# Design review: a nanobody against MutM

The target is formamidopyrimidine-DNA glycosylase (MutM) from Thermomicrobium roseum.

Target sequence: PELPEVETIRRTLAPVLIGALVIGALRGEHPEDILLDPWPVFARRVRRHRIVALERRGKYLAARFEDGDRLVIHLGMTGELRLSHPATAPGKHCHLALVLRSLRPLPPSLVDQRQRFLLRYLDIRRFGRIALLDQAGWETFTARLGPEPLDPTLDPRALWSRLRERRTAIKAALLDQALLAGIGNIYADEALFQARLHPARRCQTLSLDEVERLLVALRTVLSAAIENAGTTIRDYRDGQGRAGSFQSRLQVYGKPAGTPCPRCGTGLARIRIAGRSSVFCPRCQPLH

Starting nanobody, numbered sequentially rather than by an antibody scheme: EVQLVESGGGLVQPGGSLRLSCAASGFTFSFYRMGWFRQAPGQEREFVAAMTRVGSSTDYSDSAEGRFTISRDNAKNTVYLQMNSLKPEDTGVYFCARGEWVYDEWGMDVWGQGTQVTVSS

Every structure and outcome reported here is computed, not measured.

## Round 1: Phe31Asp + Trp106His

Following Phe31Asp + Trp106His, the complex is predicted to be about equally stable. In the binder's CDR1, Phe31 only grazes target Arg129, and Asp31 finds no lasting partner. In CDR3, His106 rests against target Asp176 as the tryptophan does and adds a hydrogen bond to it, without evident net benefit. The starting design remains the parent.

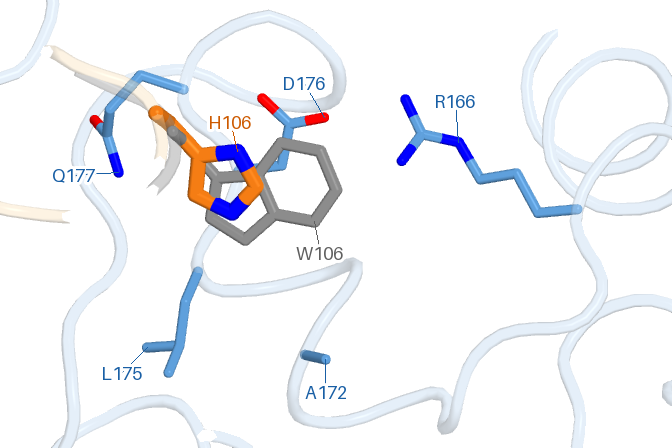
Trp106His, old side chain gray and new orange, with target Leu175, Asp176 and Gln177 in blue. Only one of the repeated predictions is pictured each time, with dashes for its possible hydrogen bonds; the text counts only contacts that most of the models share.

## Round 2: Thr52Met + Val54Thr

The Thr52Met + Val54Thr variant may well bind far less tightly than the parent, by prediction. In the parent's CDR2, Thr52 lies against target Phe127, while Val54 brushes target Glu32 and Asp33. The variant cannot be placed reliably, so its contacts offer no explanation. Methionine may be too long for its site, though neither swap is isolated. Both are dropped.

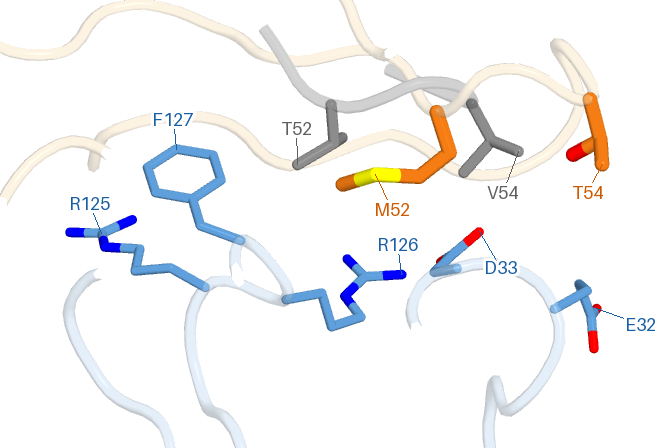
Thr52Met + Val54Thr, with target Glu32, Asp33 and Phe127.

## Round 3: Val54Ser + Tyr103Trp

Computed against the parent, Val54Ser + Tyr103Trp is negative for binding. Binder Ser54 gains hydrogen bonds to target Asp33, and Trp103 in CDR3 reaches target Met77 as well as the tyrosine's partner, Phe127. Meanwhile the framework loses a salt bridge to target Arg202 and a backbone hydrogen bond to target Ala274. The larger ring may shift how the binder sits. The parent stands.

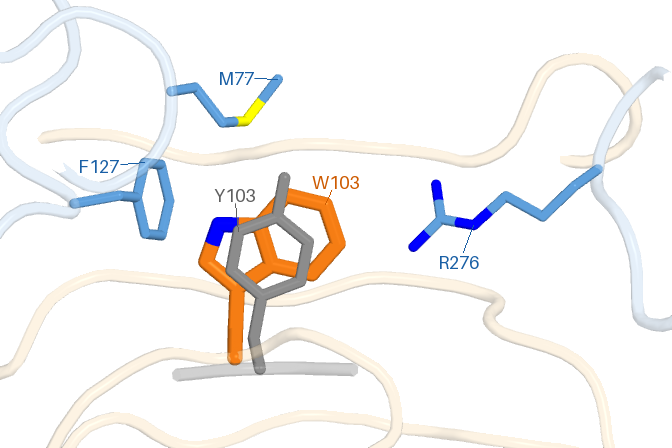
Tyr103Trp, with target Met77, Phe127 and Arg276.

## Round 4: Val54Ser + Ser56Asp

Checked in silico, Val54Ser + Ser56Asp looks like an upgrade. Binder Ser54 again hydrogen-bonds to target Asp33 through backbone and side chain. Its CDR2 neighbour at 56 trades a hydrogen bond to Asp33 for packing and a salt bridge with target Arg126. These polar pairings plausibly outweigh the cost of putting two aspartates close together. Both swaps enter the new parent.

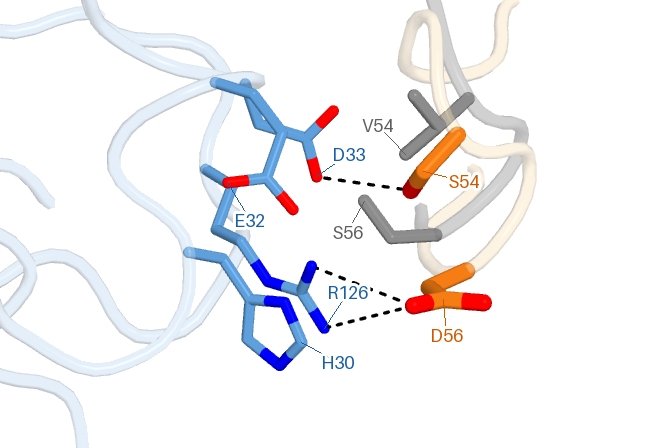
Val54Ser + Ser56Asp, with target His30, Glu32, Asp33 and Arg126.

## Round 5: Ala50Ser + Asp56Ser

The Ala50Ser + Asp56Ser variant is predicted to bind far less tightly than the parent. Binder Ala50, in CDR2, skims target Phe127, and reverting Asp56 removes the charge that pairs with target Arg126. No dependable binding geometry emerges. Earlier designs dock with Ser56, so suspicion falls on the new hydroxyl at 50, but that is an inference. Neither swap is kept.

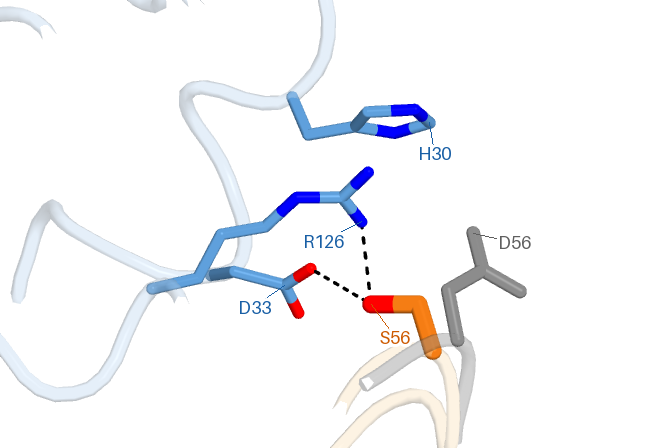
Asp56Ser, with target His30, Asp33 and Arg126.

## Round 6: Gly99Glu + Val102Asn

Following Gly99Glu + Val102Asn, the modelled complex is much less stable. Binder Gly99 lies at the edge of target Arg129, whereas Glu99 has no consistent contact. Position 102 leaves target His74 for Phe141 and Arg144, and binder Glu100 loses its hold on target Leu36 and Arg129. CDR3 appears to rearrange, perhaps because its shape depends on glycine's flexibility. The parent is unchanged.

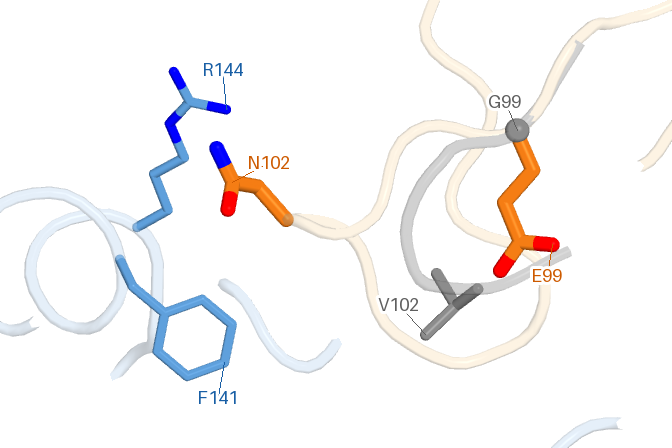
Gly99Glu + Val102Asn, with the old binder overlaid on the new pose, beside target Phe141 and Arg144.

## Round 7: Trp101Tyr + Tyr103Thr

Taken as a pair, Trp101Tyr + Tyr103Thr may well weaken binding greatly, according to the prediction. In CDR3, Trp101 nestles among target Leu36, Tyr60, Val72, His74, Arg129, Ala131 and Phe141. Of these, tyrosine retains only Leu36 and Arg129. Position 103 exchanges packing on target Phe127 for a backbone hydrogen bond to target Tyr60. Lost aromatic packing is the likely cost, though its division between the swaps is unknown. Both are discarded.

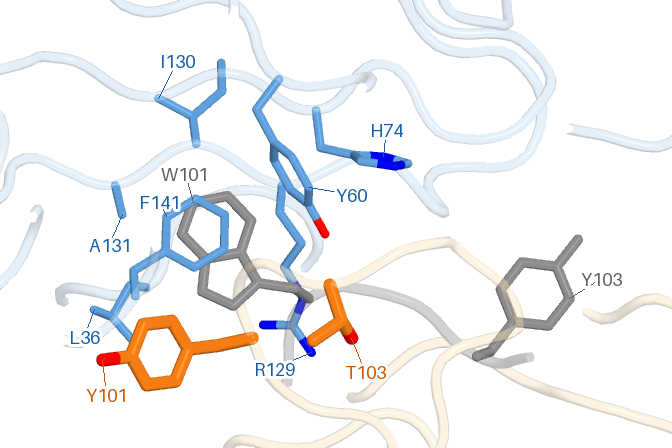
Trp101Tyr + Tyr103Thr, with target Leu36, Tyr60, His74, Arg129 and Phe141.

## Round 8: Asp59Gln + Val102Gln

Computed against the parent, Asp59Gln + Val102Gln is flat for binding. In CDR2, position 59 still touches target Met77 and Phe127, but its salt bridge to target Arg125 becomes a hydrogen bond. Binder Gln102 keeps valine's contact with target His74 and adds hydrogen bonds to it and Tyr60. A loss and a gain may cancel, or both may be small. The parent stays.

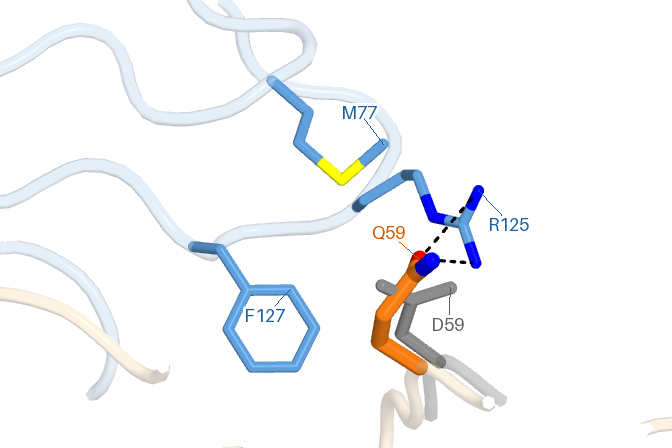
Asp59Gln, with target Met77, Arg125 and Phe127.

## Round 9: Phe31Asp + Val102Glu

In silico, Phe31Asp + Val102Glu looks like a better binder. Binder position 31 remains marginal, just reaching target Arg129. Where Val102 meets only target His74, Glu102 packs against and hydrogen-bonds to both Tyr60 and His74, whose polar ring groups suit a carboxylate. Glu102 is the likelier contributor, since Phe31Asp also features in the neutral first round, but neither is tested alone. Both are carried forward.

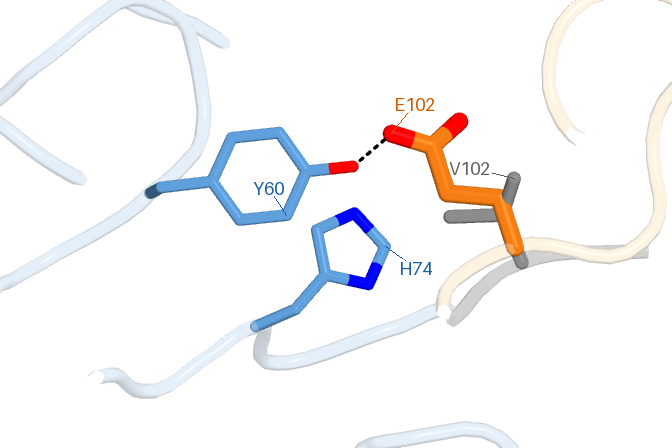
Val102Glu, with target Tyr60 and His74.

## Round 10: Arg33Ile

The Arg33Ile variant is expected to bind about as tightly as the parent. In CDR1, Arg33 hydrogen-bonds to the backbone of target Phe127 and Gly128, and leans on Phe127 and the similarly charged Arg129. Isoleucine keeps only the Phe127 packing. Relief from repulsion may offset the lost contacts. The swap is not adopted.

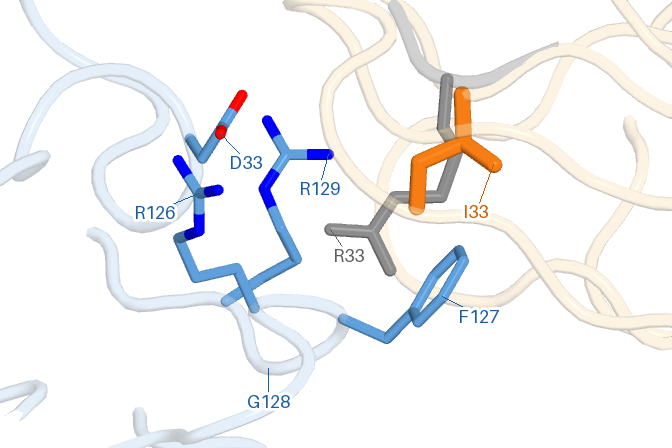
Arg33Ile, with target Phe127, Gly128 and Arg129.

## Round 11: Arg33Met

Following Arg33Met, the complex is predicted to be slightly more stable. Like isoleucine, methionine sheds arginine's charge and hydrogen bonds, but it stays against both target Phe127 and Arg129. A long, flexible, neutral side chain seems to preserve the packing without the repulsion. This variant becomes the parent.

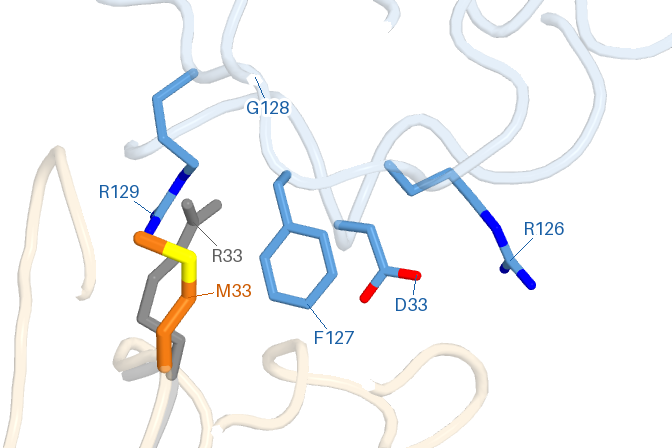
Arg33Met, with target Phe127, Gly128 and Arg129.

## Round 12: Thr52Tyr + Arg53Gln

As modelled, the Thr52Tyr + Arg53Gln variant may well bind far less tightly than the parent. Binder Tyr52 spreads beyond target Phe127 to Arg126 and Arg129, while binder Met33 loses its Phe127 contact. Gln53 hydrogen-bonds to target Arg129 but lacks arginine's bonds to the backbone of target Glu32 and Leu35. Crowding at 52, a lost anchor at 53, or both could be responsible. Neither is retained.

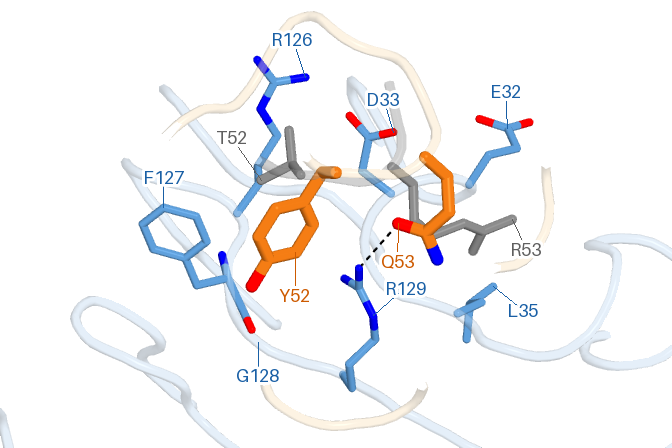
Thr52Tyr + Arg53Gln, with target Glu32, Leu35, Arg126, Phe127 and Arg129.

## Round 13: Met33Ile + Glu100Trp

The computed effect of Met33Ile + Glu100Trp on binding is negative. Binder Ile33 keeps target Phe127 but gives up Arg129. In CDR3, Trp100 preserves glutamate's contact with target Leu36 and its backbone bond to Arg129, and also packs against that arginine. Its neighbour Trp101 loses target Leu36 and Ile130, suggesting that adjacent tryptophans compete for room, although Ile33 may share the cost. The parent stands.

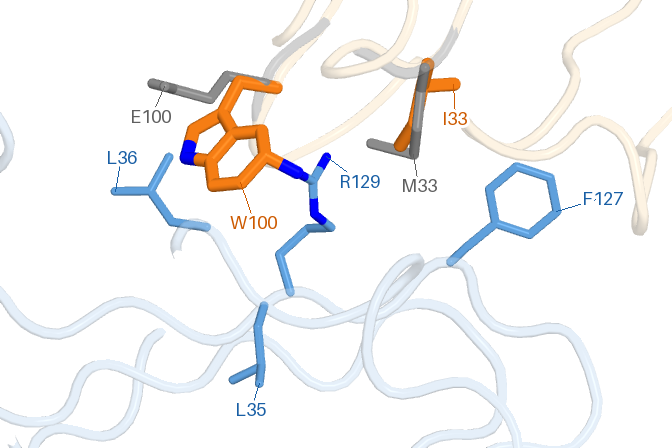
Met33Ile + Glu100Trp, with target Leu36, Phe127 and Arg129.

## Round 14: Glu100Gln

Checked in silico, Glu100Gln looks like a wash. Either binder residue rests on target Leu36 and hydrogen-bonds through its backbone to target Arg129. Neither contact needs a negative charge, which probably explains the tolerance. Glu100 stays.

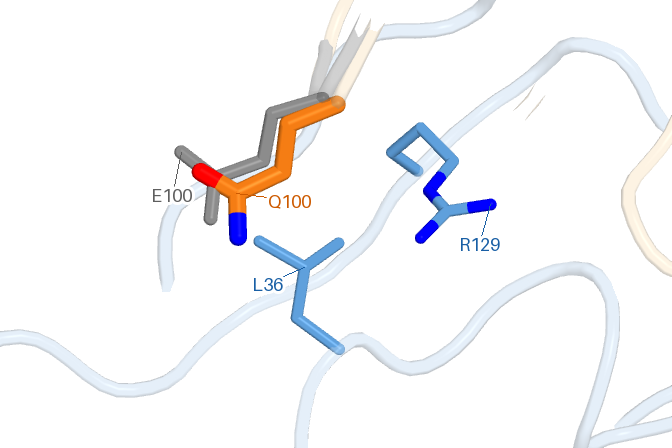
Glu100Gln, with target Leu36 and Arg129.

## The resulting design

The best design carries Phe31Asp + Arg33Met + Val54Ser + Ser56Asp + Val102Glu. It is predicted to bind far better than the start, with a confidently modelled interface.

Final sequence: EVQLVESGGGLVQPGGSLRLSCAASGFTFSDYMMGWFRQAPGQEREFVAAMTRSGDSTDYSDSAEGRFTISRDNAKNTVYLQMNSLKPEDTGVYFCARGEWEYDEWGMDVWGQGTQVTVSS

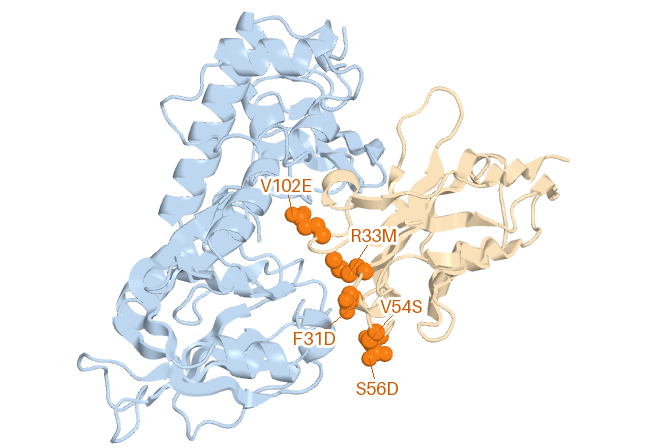
The whole final complex, target pale blue and binder pale orange, with side chains that differ from the start as orange spheres.

## What this target wants

In CDR3, the predictions favor Trp101 in the largely hydrophobic site around target Leu36, Val72 and Phe141, with Tyr103 against target Phe127. Glutamate at 102 suits target Tyr60 and His74, while position 100 accepts glutamate or glutamine.

In the other loops, they slightly prefer methionine at binder position 33, against target Phe127 and Arg129. CDR2 fares best with compact Ala50 and Thr52, Arg53 reaching the target backbone, Ser54 bonding to target Asp33, and Asp56 pairing with target Arg126. Binder Asp59 forms salt bridges with target Arg125 and Arg276, though glutamine is tolerated in one pairing. Framework Glu44, Glu46 and Phe47 also engage the target, around Arg202, Arg272 and Ala274, but are never varied.

The predictions disfavor designs that add bulk at binder positions 50, 52, 99 or 100, shrink Trp101, or replace Arg53 or Tyr103. Each of these warnings comes from paired swaps, so the cost at any single position remains an inference.